# Mutating a minibinder against a cupin domain-containing protein

The target is a cupin domain-containing protein from Alphaproteobacteria. Its binding site is mostly loops, with hydrophobic residues such as F82, W119 and I185 alongside the polar N252 and the charged D192, R197 and R207.

Target sequence: MTPITQDVAAARHVRRADYVSCTVAFIDCKKPGSHLKENYSIIGPGVTSSDEQIINLPEAHGFNIGAAAMPHGITNNLHIHFTAEVFIVQRGEWTFRWGSKGENEVTGGPGDILSVPTWIFRGFTNTGPDDGWLFTILGGDNTGGVIFHPDIIREAADYGLYISSENRLVDTSRGDPVPPEEGRIPPMPDADVAALREVSHAEMARRFVQRKDRDFRPGFIDRDLPGGGAQIAPVIGFGITQNREHAAPITNPHGFSAEWLRLEPGQAVGPFALDEKMVLMVHEGRVRLDYVDGGNASVEVDAWDTYSVPGGPMRTLTALGDTPVEILVTVSGDHRKRPTFAPEVIEAARAAGLGLDAGGFVAKASLLPSYRRGG

The 70-residue minibinder meets this site mainly through its first two helices.

Starting binder sequence: MSILKILKMYFDPEQMVKFFKQLASDNGGGFNSMGNEELDKKLLELVQNEDLSDEEIEEKIDELFEEFSK

Predicted structure:
Amino acid sequence: MTPITQDVAAARHVRRADYVSCTVAFIDCKKPGSHLKENYSIIGPGVTSSDEQIINLPEAHGFNIGAAAMPHGITNNLHIHFTAEVFIVQRGEWTFRWGSKGENEVTGGPGDILSVPTWIFRGFTNTGPDDGWLFTILGGDNTGGVIFHPDIIREAADYGLYISSENRLVDTSRGDPVPPEEGRIPPMPDADVAALREVSHAEMARRFVQRKDRDFRPGFIDRDLPGGGAQIAPVIGFGITQNREHAAPITNPHGFSAEWLRLEPGQAVGPFALDEKMVLMVHEGRVRLDYVDGGNASVEVDAWDTYSVPGGPMRTLTALGDTPVEILVTVSGDHRKRPTFAPEVIEAARAAGLGLDAGGFVAKASLLPSYRRGG
Amino acid sequence: MSILKILKMYFDPEQMVKFFKQLASDNGGGFNSMGNEELDKKLLELVQNEDLSDEEIEEKIDELFEEFSK
Repeated sequence: MTPITQDVAAARHVRRADYVSCTVAFIDCKKPGSHLKENYSIIGPGVTSSDEQIINLPEAHGFNIGAAAMPHGITNNLHIHFTAEVFIVQRGEWTFRWGSKGENEVTGGPGDILSVPTWIFRGFTNTGPDDGWLFTILGGDNTGGVIFHPDIIREAADYGLYISSENRLVDTSRGDPVPPEEGRIPPMPDADVAALREVSHAEMARRFVQRKDRDFRPGFIDRDLPGGGAQIAPVIGFGITQNREHAAPITNPHGFSAEWLRLEPGQAVGPFALDEKMVLMVHEGRVRLDYVDGGNASVEVDAWDTYSVPGGPMRTLTALGDTPVEILVTVSGDHRKRPTFAPEVIEAARAAGLGLDAGGFVAKASLLPSYRRGG
Repeated sequence: MSILKILKMYFDPEQMVKFFKQLASDNGGGFNSMGNEELDKKLLELVQNEDLSDEEIEEKIDELFEEFSK
């Protein structure tokens, strides 16, 4: 494997200032109360209906990452998706609604994560006093896009807005012709809307992982080493943790795993490799990523930034500054991931009494079949 | 049925299998999403069948939709 160059490493870094908004992504973009929302496609095309949407990282990852930025009181109206939609609150207070009439709701703040099931209507409003930011994750490289509630589609025609049969927004105020009826995606029939399943508050609560409920515990073989002991709080599926006792609250397949990684000042994790792409969304603090592949590539990833680590090369994550770093780590696939730590980390951990069992979980070295005591 | 037409506008057969598998997994092994209880039950049984390849599931989904679209 050829070492990653600095230019290649830097190209995988989407800084907060690099995010590109689109205000015409959705059919409700002219409806009063929705007209100020901004859509972002950070990794993959997301769910936009607009060819104007700029994508920061178009490379396939097995999932899409986007964002919504909205002032106080602005609403994204009821819509349905073909995958689960995972929301991560970065800034603000957000009310998430679901049901065919939006009759159910929960409210979340920074660090909260909600996974809304596929094929139910959902919407959301920034109910906090200031501008808000909401990251999203949807599984697969092709999300299938978005279908708005039929009432929203019908109302959009009053604003000259339609969705073509190619799932693209048509805006007649910009000179586009009104598409003929056979050239449009029809609204979902009212009988089909009424037949959609209902999701109870109890079911949704099991898909809502609040910041206060995160279960941070050491995640890796390095936990007894100087500067080790980075903690993981699982959210969705089984990600990169080597701690057998970790269990995510959300276990159904999403096409990816998601987990919080926390590094205290002075901590690092690595060097380690993964076969899968690993996406970092830094919620708080700053982290340095060093590629450990015979080259010198290094990037500093700030709060709000997204970084895509390619599969294969070893990397080390090092906390910067004097406050904790909190990162949401997203990795493709529903399978458990198996980080491979550098031999020197494994050897140091063994000297401290820890090893990896046959399943790749941290265990006391003296209890492992391959353990041999020196004479 | 009209929801089948909508799905076919968005998905090729491979993506449709992935959608139904995702739908089943999000519902904890059950769903009522197609507006037809018998069709939903048969779709769920089909996508949970670990003995079938995705290609076999595609063919059987097409057969079910043909049966229920008459």

All structures and binding outcomes here come from computational prediction, not measurement. Each round makes one mutation in the reference, the best design so far, which is initially the starting binder.

## Round 1: Q to N at position 22

Of the reference and the variant with Q to N at position 22, the reference is the better predicted binder. In helix 2, Q22 packs against target T118 and hydrogen-bonds to the backbone of target P253. Asparagine keeps the amide but is one carbon shorter, so it may fail to reach. The variant cannot be placed reliably on the target, which leaves that explanation uncertain. Q22 stays.

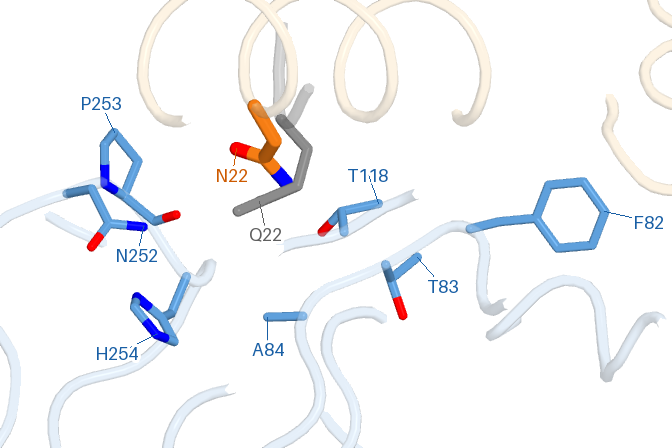
Q to N at position 22 near target T118 and P253, with the old side chain in gray, the new one in orange and target residues in blue. Here and below, any dashes link polar atoms that lie close in one sampled model; only those that persist from model to model count as bonds in the text.

## Round 2: F to W at position 19

With F to W at position 19, the binder is predicted to grip the target less tightly. F19, in helix 2, lies against target F82 and W119. The larger indole may not fit beside these two rings, though the variant yields no dependable pose in which to check. F19 stays.

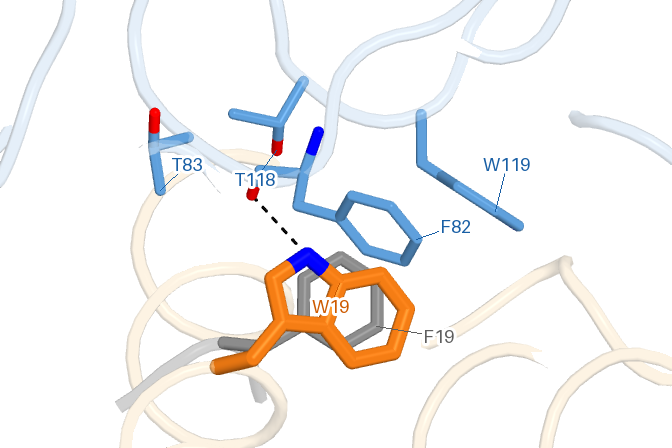
F to W at position 19, with target F82 and W119.

## Round 3: K to M at position 21

Once K to M at position 21 is in the sequence, the expected affinity is higher. Neither side chain at this helix 2 position makes lasting contact with the target. Elsewhere, the binder's M1 backbone gains a hydrogen bond to target D192, I6 meets target W119, and F11 meets target T143. Any benefit is probably indirect, and the contacts do not show how it arises. The variant becomes the reference.

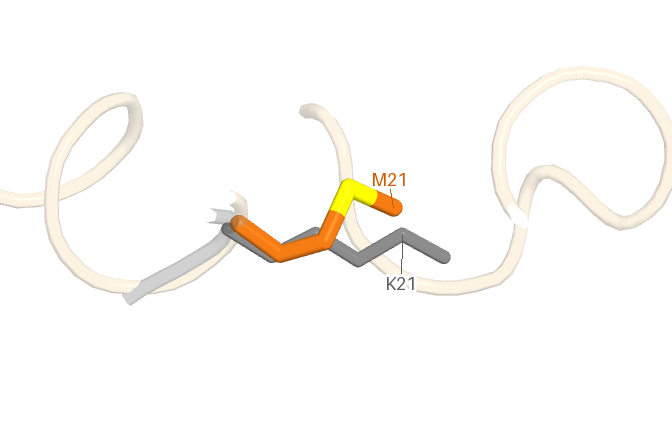
K to M at position 21, with no target residue near enough to draw.

## Round 4: S to K at position 25

Computed binding strength for S to K at position 25 is lower than for the reference. S25, in helix 2, rests on target P253. Lysine keeps that contact and adds a salt bridge to target D334, while the binder's D26 backbone gains a hydrogen bond to target R207. These additions do not explain the decline, although immobilizing and partly desolvating a lysine may cost more than its salt bridge returns. S25 stays.

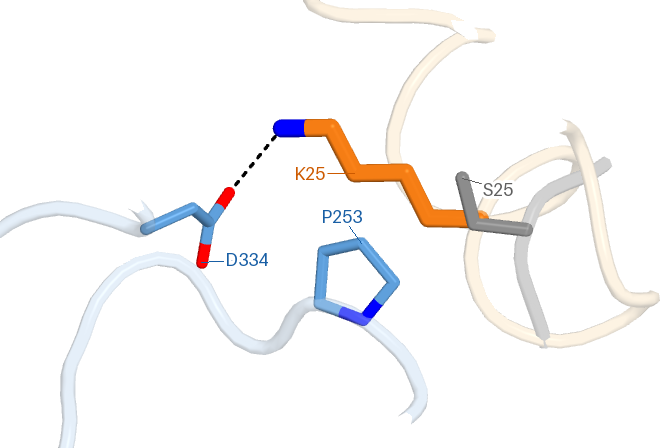
S to K at position 25, with target P253 and D334.

## Round 5: M to R at position 34

With M to R at position 34, the modelled binder appears to match the reference. This loop residue trades packing against target P253 for a hydrogen bond to the backbone of target D334. The two interactions may be of similar worth, or both may matter little. M34 stays.

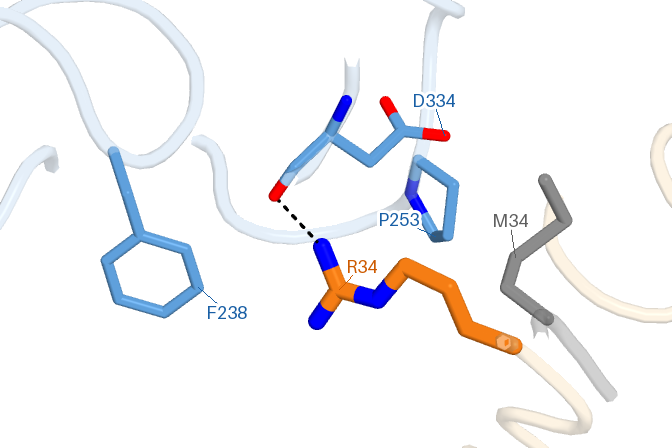
M to R at position 34, with target F238, P253 and D334.

## Round 6: L to R at position 7

Between the reference and the variant with L to R at position 7, the prediction favors the reference. L7, in helix 1, packs against target F82, whereas arginine finds no stable partner. In helix 2, Q22 gains contact with target A84 and S25 bonds to the backbone of target P253, but D26 loses its packing against target T118. A charged side chain probably suits this hydrophobic patch poorly. L7 stays.

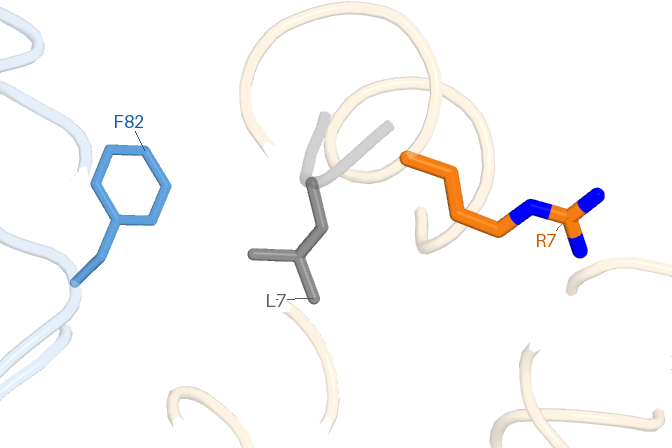
L to R at position 7, with target F82.

## Round 7: F to Y at position 11

The form with F to Y at position 11 is predicted to hold the target just as tightly as the reference. F11, in the loop after helix 1, touches target F82, T143 and G144. Tyrosine keeps the F82 and G144 contacts and replaces the T143 packing with a hydrogen bond to that residue's backbone. The binder's M1 loses contact with target P186. The added hydroxyl seems to bring no net benefit, and the mutation is not kept.

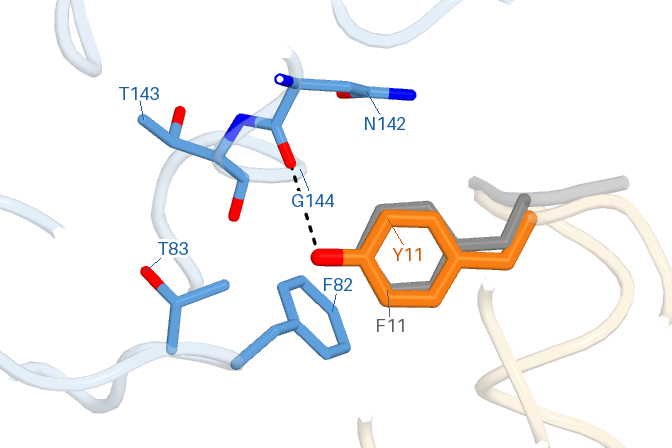
F to Y at position 11, with target F82, T143 and G144.

## Round 8: D to V at position 26

After D to V at position 26, predicted affinity is unchanged. D26, in helix 2, packs against target P117 and T118, forms a salt bridge with R207, and makes hydrogen bonds involving T118, R197 and N252. Valine gives up all of these and touches target E203 instead.

Other contacts shift too. The binder's N27 swaps its hydrogen bond to target R197 for bonds to the R206 and P249 backbones, and I6 gains target F82. M9 loses target P186, and Q22 loses its bond to target P253. This rearrangement may compensate for the lost polar network. D26 stays.

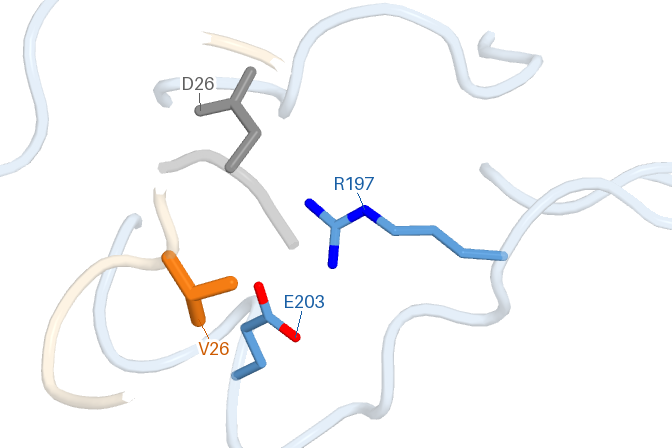
D to V at position 26, with the old binder laid onto the new pose and target R197 and E203 shown.

## Round 9: M to G at position 9

Modelled binding strength for M to G at position 9 seems level with the reference. M9, in helix 1, leans on target P186. Glycine has no side chain to make that contact, and the binder's D26 also stops packing against target T118. Neither contact appears to contribute much. M9 stays.

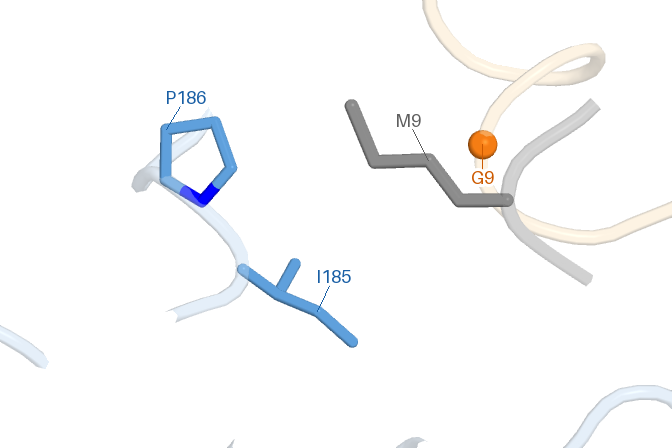
M to G at position 9, with target I185 and P186.

## Round 10: F to L at position 11

With F to L at position 11, the binder is predicted to outbind the reference by a large margin. Leucine keeps the contact with target F82 but leaves T143 and G144. The binder's L7 now packs against target W119, and Q15 hydrogen-bonds to the backbone of target N142. M1 loses target P186, and D26 loses its packing against target T118.

Since phenylalanine and tyrosine perform alike here, a plausible reading is that either ring crowds the target loop around G144, while the smaller leucine lets its neighbors settle closer. The variant becomes the reference.

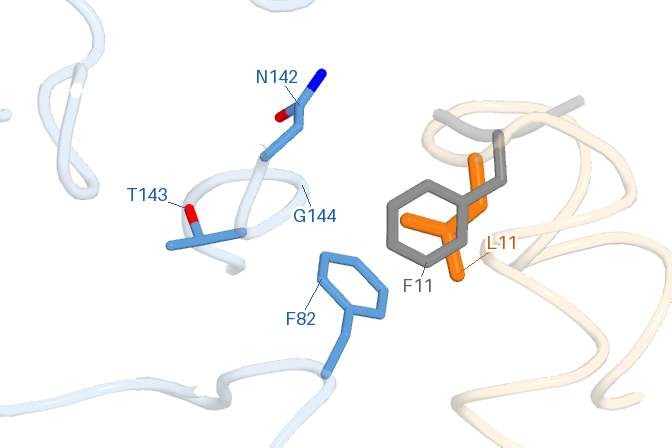
F to L at position 11, with target F82, N142, T143 and G144.

## Round 11: Y to H at position 10

Of the reference and the variant with Y to H at position 10, neither is the better predicted binder. Y10, in helix 1, sits among target F82, I147, N167 and I185. The smaller histidine keeps F82 and I147 and adds a hydrogen bond to the G144 backbone. The binder's M1 regains target P186 and Q22 bonds to the backbone of target A84, while I6 loses target W119 and M188. Gains and losses seem to cancel. Y10 stays.

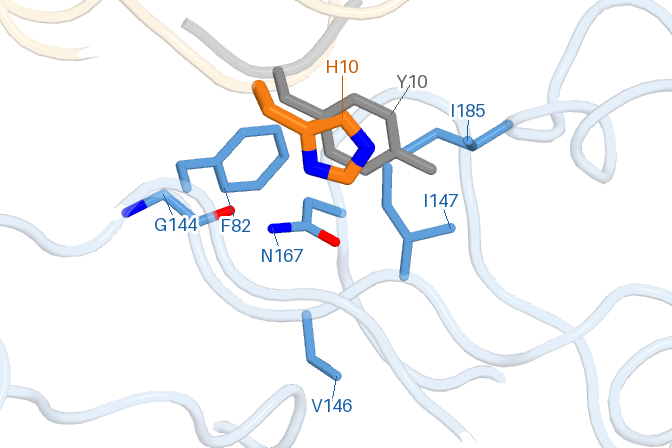
Y to H at position 10, with target F82, G144, I147, N167 and I185.

## Round 12: I to K at position 3

With I to K at position 3, the binder has a tighter predicted grip on the target. Both side chains pack against target W119 from helix 1. Lysine can lay its carbon chain along an indole and may add a cation–π attraction, though this is an inference. The binder's I6 also gains contact with target D192, Q22 meets target A84, and S25 hydrogen-bonds to target N252. The variant becomes the reference.

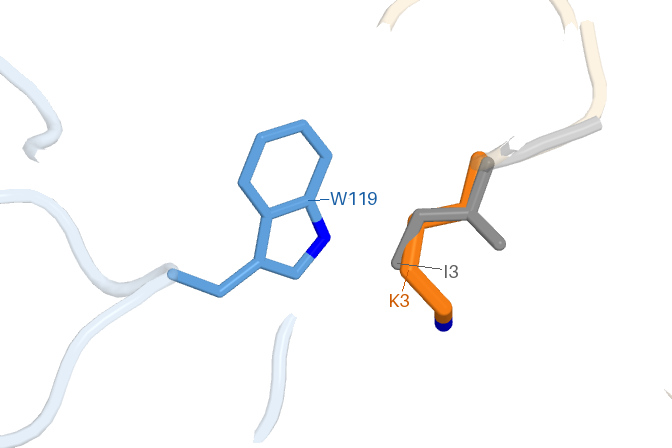
I to K at position 3, with target W119.

## Round 13: Q to R at position 22

Once Q to R at position 22 is introduced, the expected affinity is lower. Q22 now packs against target T83, A84 and T118 and bonds to the P253 backbone. Arginine retains all of this and also reaches target H254. However, the binder's L23 loses target T118, and S25 loses its hydrogen bonds to target N252 and P253. The longer side chain may push this stretch of helix 2 away. With asparagine also faring worse, glutamine's length seems well matched to the space. Q22 stays.

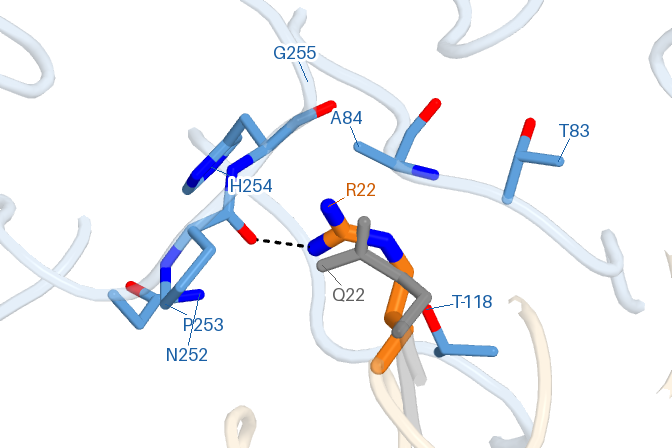
Q to R at position 22, with target T83, A84, T118, N252, P253 and H254.

## Round 14: L to I at position 43

Computed binding strength for L to I at position 43 is on a par with the reference. Neither side chain at this helix 3 position consistently touches the target, so a swap between similar hydrophobic residues probably leaves the interface undisturbed. L43 stays.

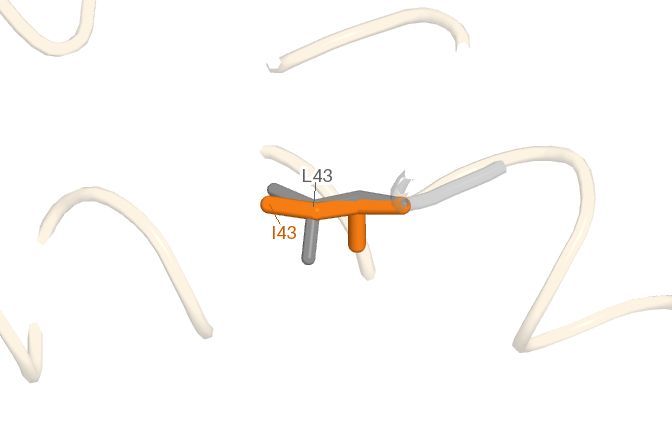
L to I at position 43, with no target residue within drawing range.

## The final design

The best design carries K to M at position 21, F to L at position 11 and I to K at position 3. It is predicted to bind far better than the starting design, and its interface is modelled with confidence.

Final binder sequence: MSKLKILKMYLDPEQMVKFFMQLASDNGGGFNSMGNEELDKKLLELVQNEDLSDEEIEEKIDELFEEFSK

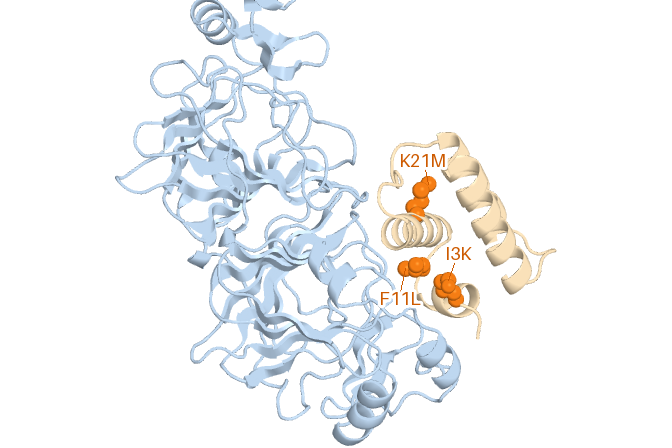
The final complex, with the target in pale blue, the binder in pale orange and the side chains that differ from the start as orange spheres.

## What this target wants from a binder

The predictions favor well-fitted hydrophobic side chains around target F82 and W119: leucine at binder positions 7 and 11 and phenylalanine at 19, supported by I6 and a ring at 10, either tyrosine or histidine. Lysine is preferred to isoleucine at position 3, beside W119. Methionine is preferred to lysine at 21, despite making no lasting target contact.

Along target T118, N252 and P253, they favor glutamine at binder position 22 and the small, polar serine at 25. D26 and N27 add polar contacts with target R207 and R197, although valine can replace D26 without predicted loss. Positions 9, 34 and 43 tolerate the substitutions tried.

The predictions argue against arginine at 7, an aromatic ring at 11, tryptophan at 19, asparagine or arginine at 22, and lysine at 25. At this site, fit appears to matter more than added contacts.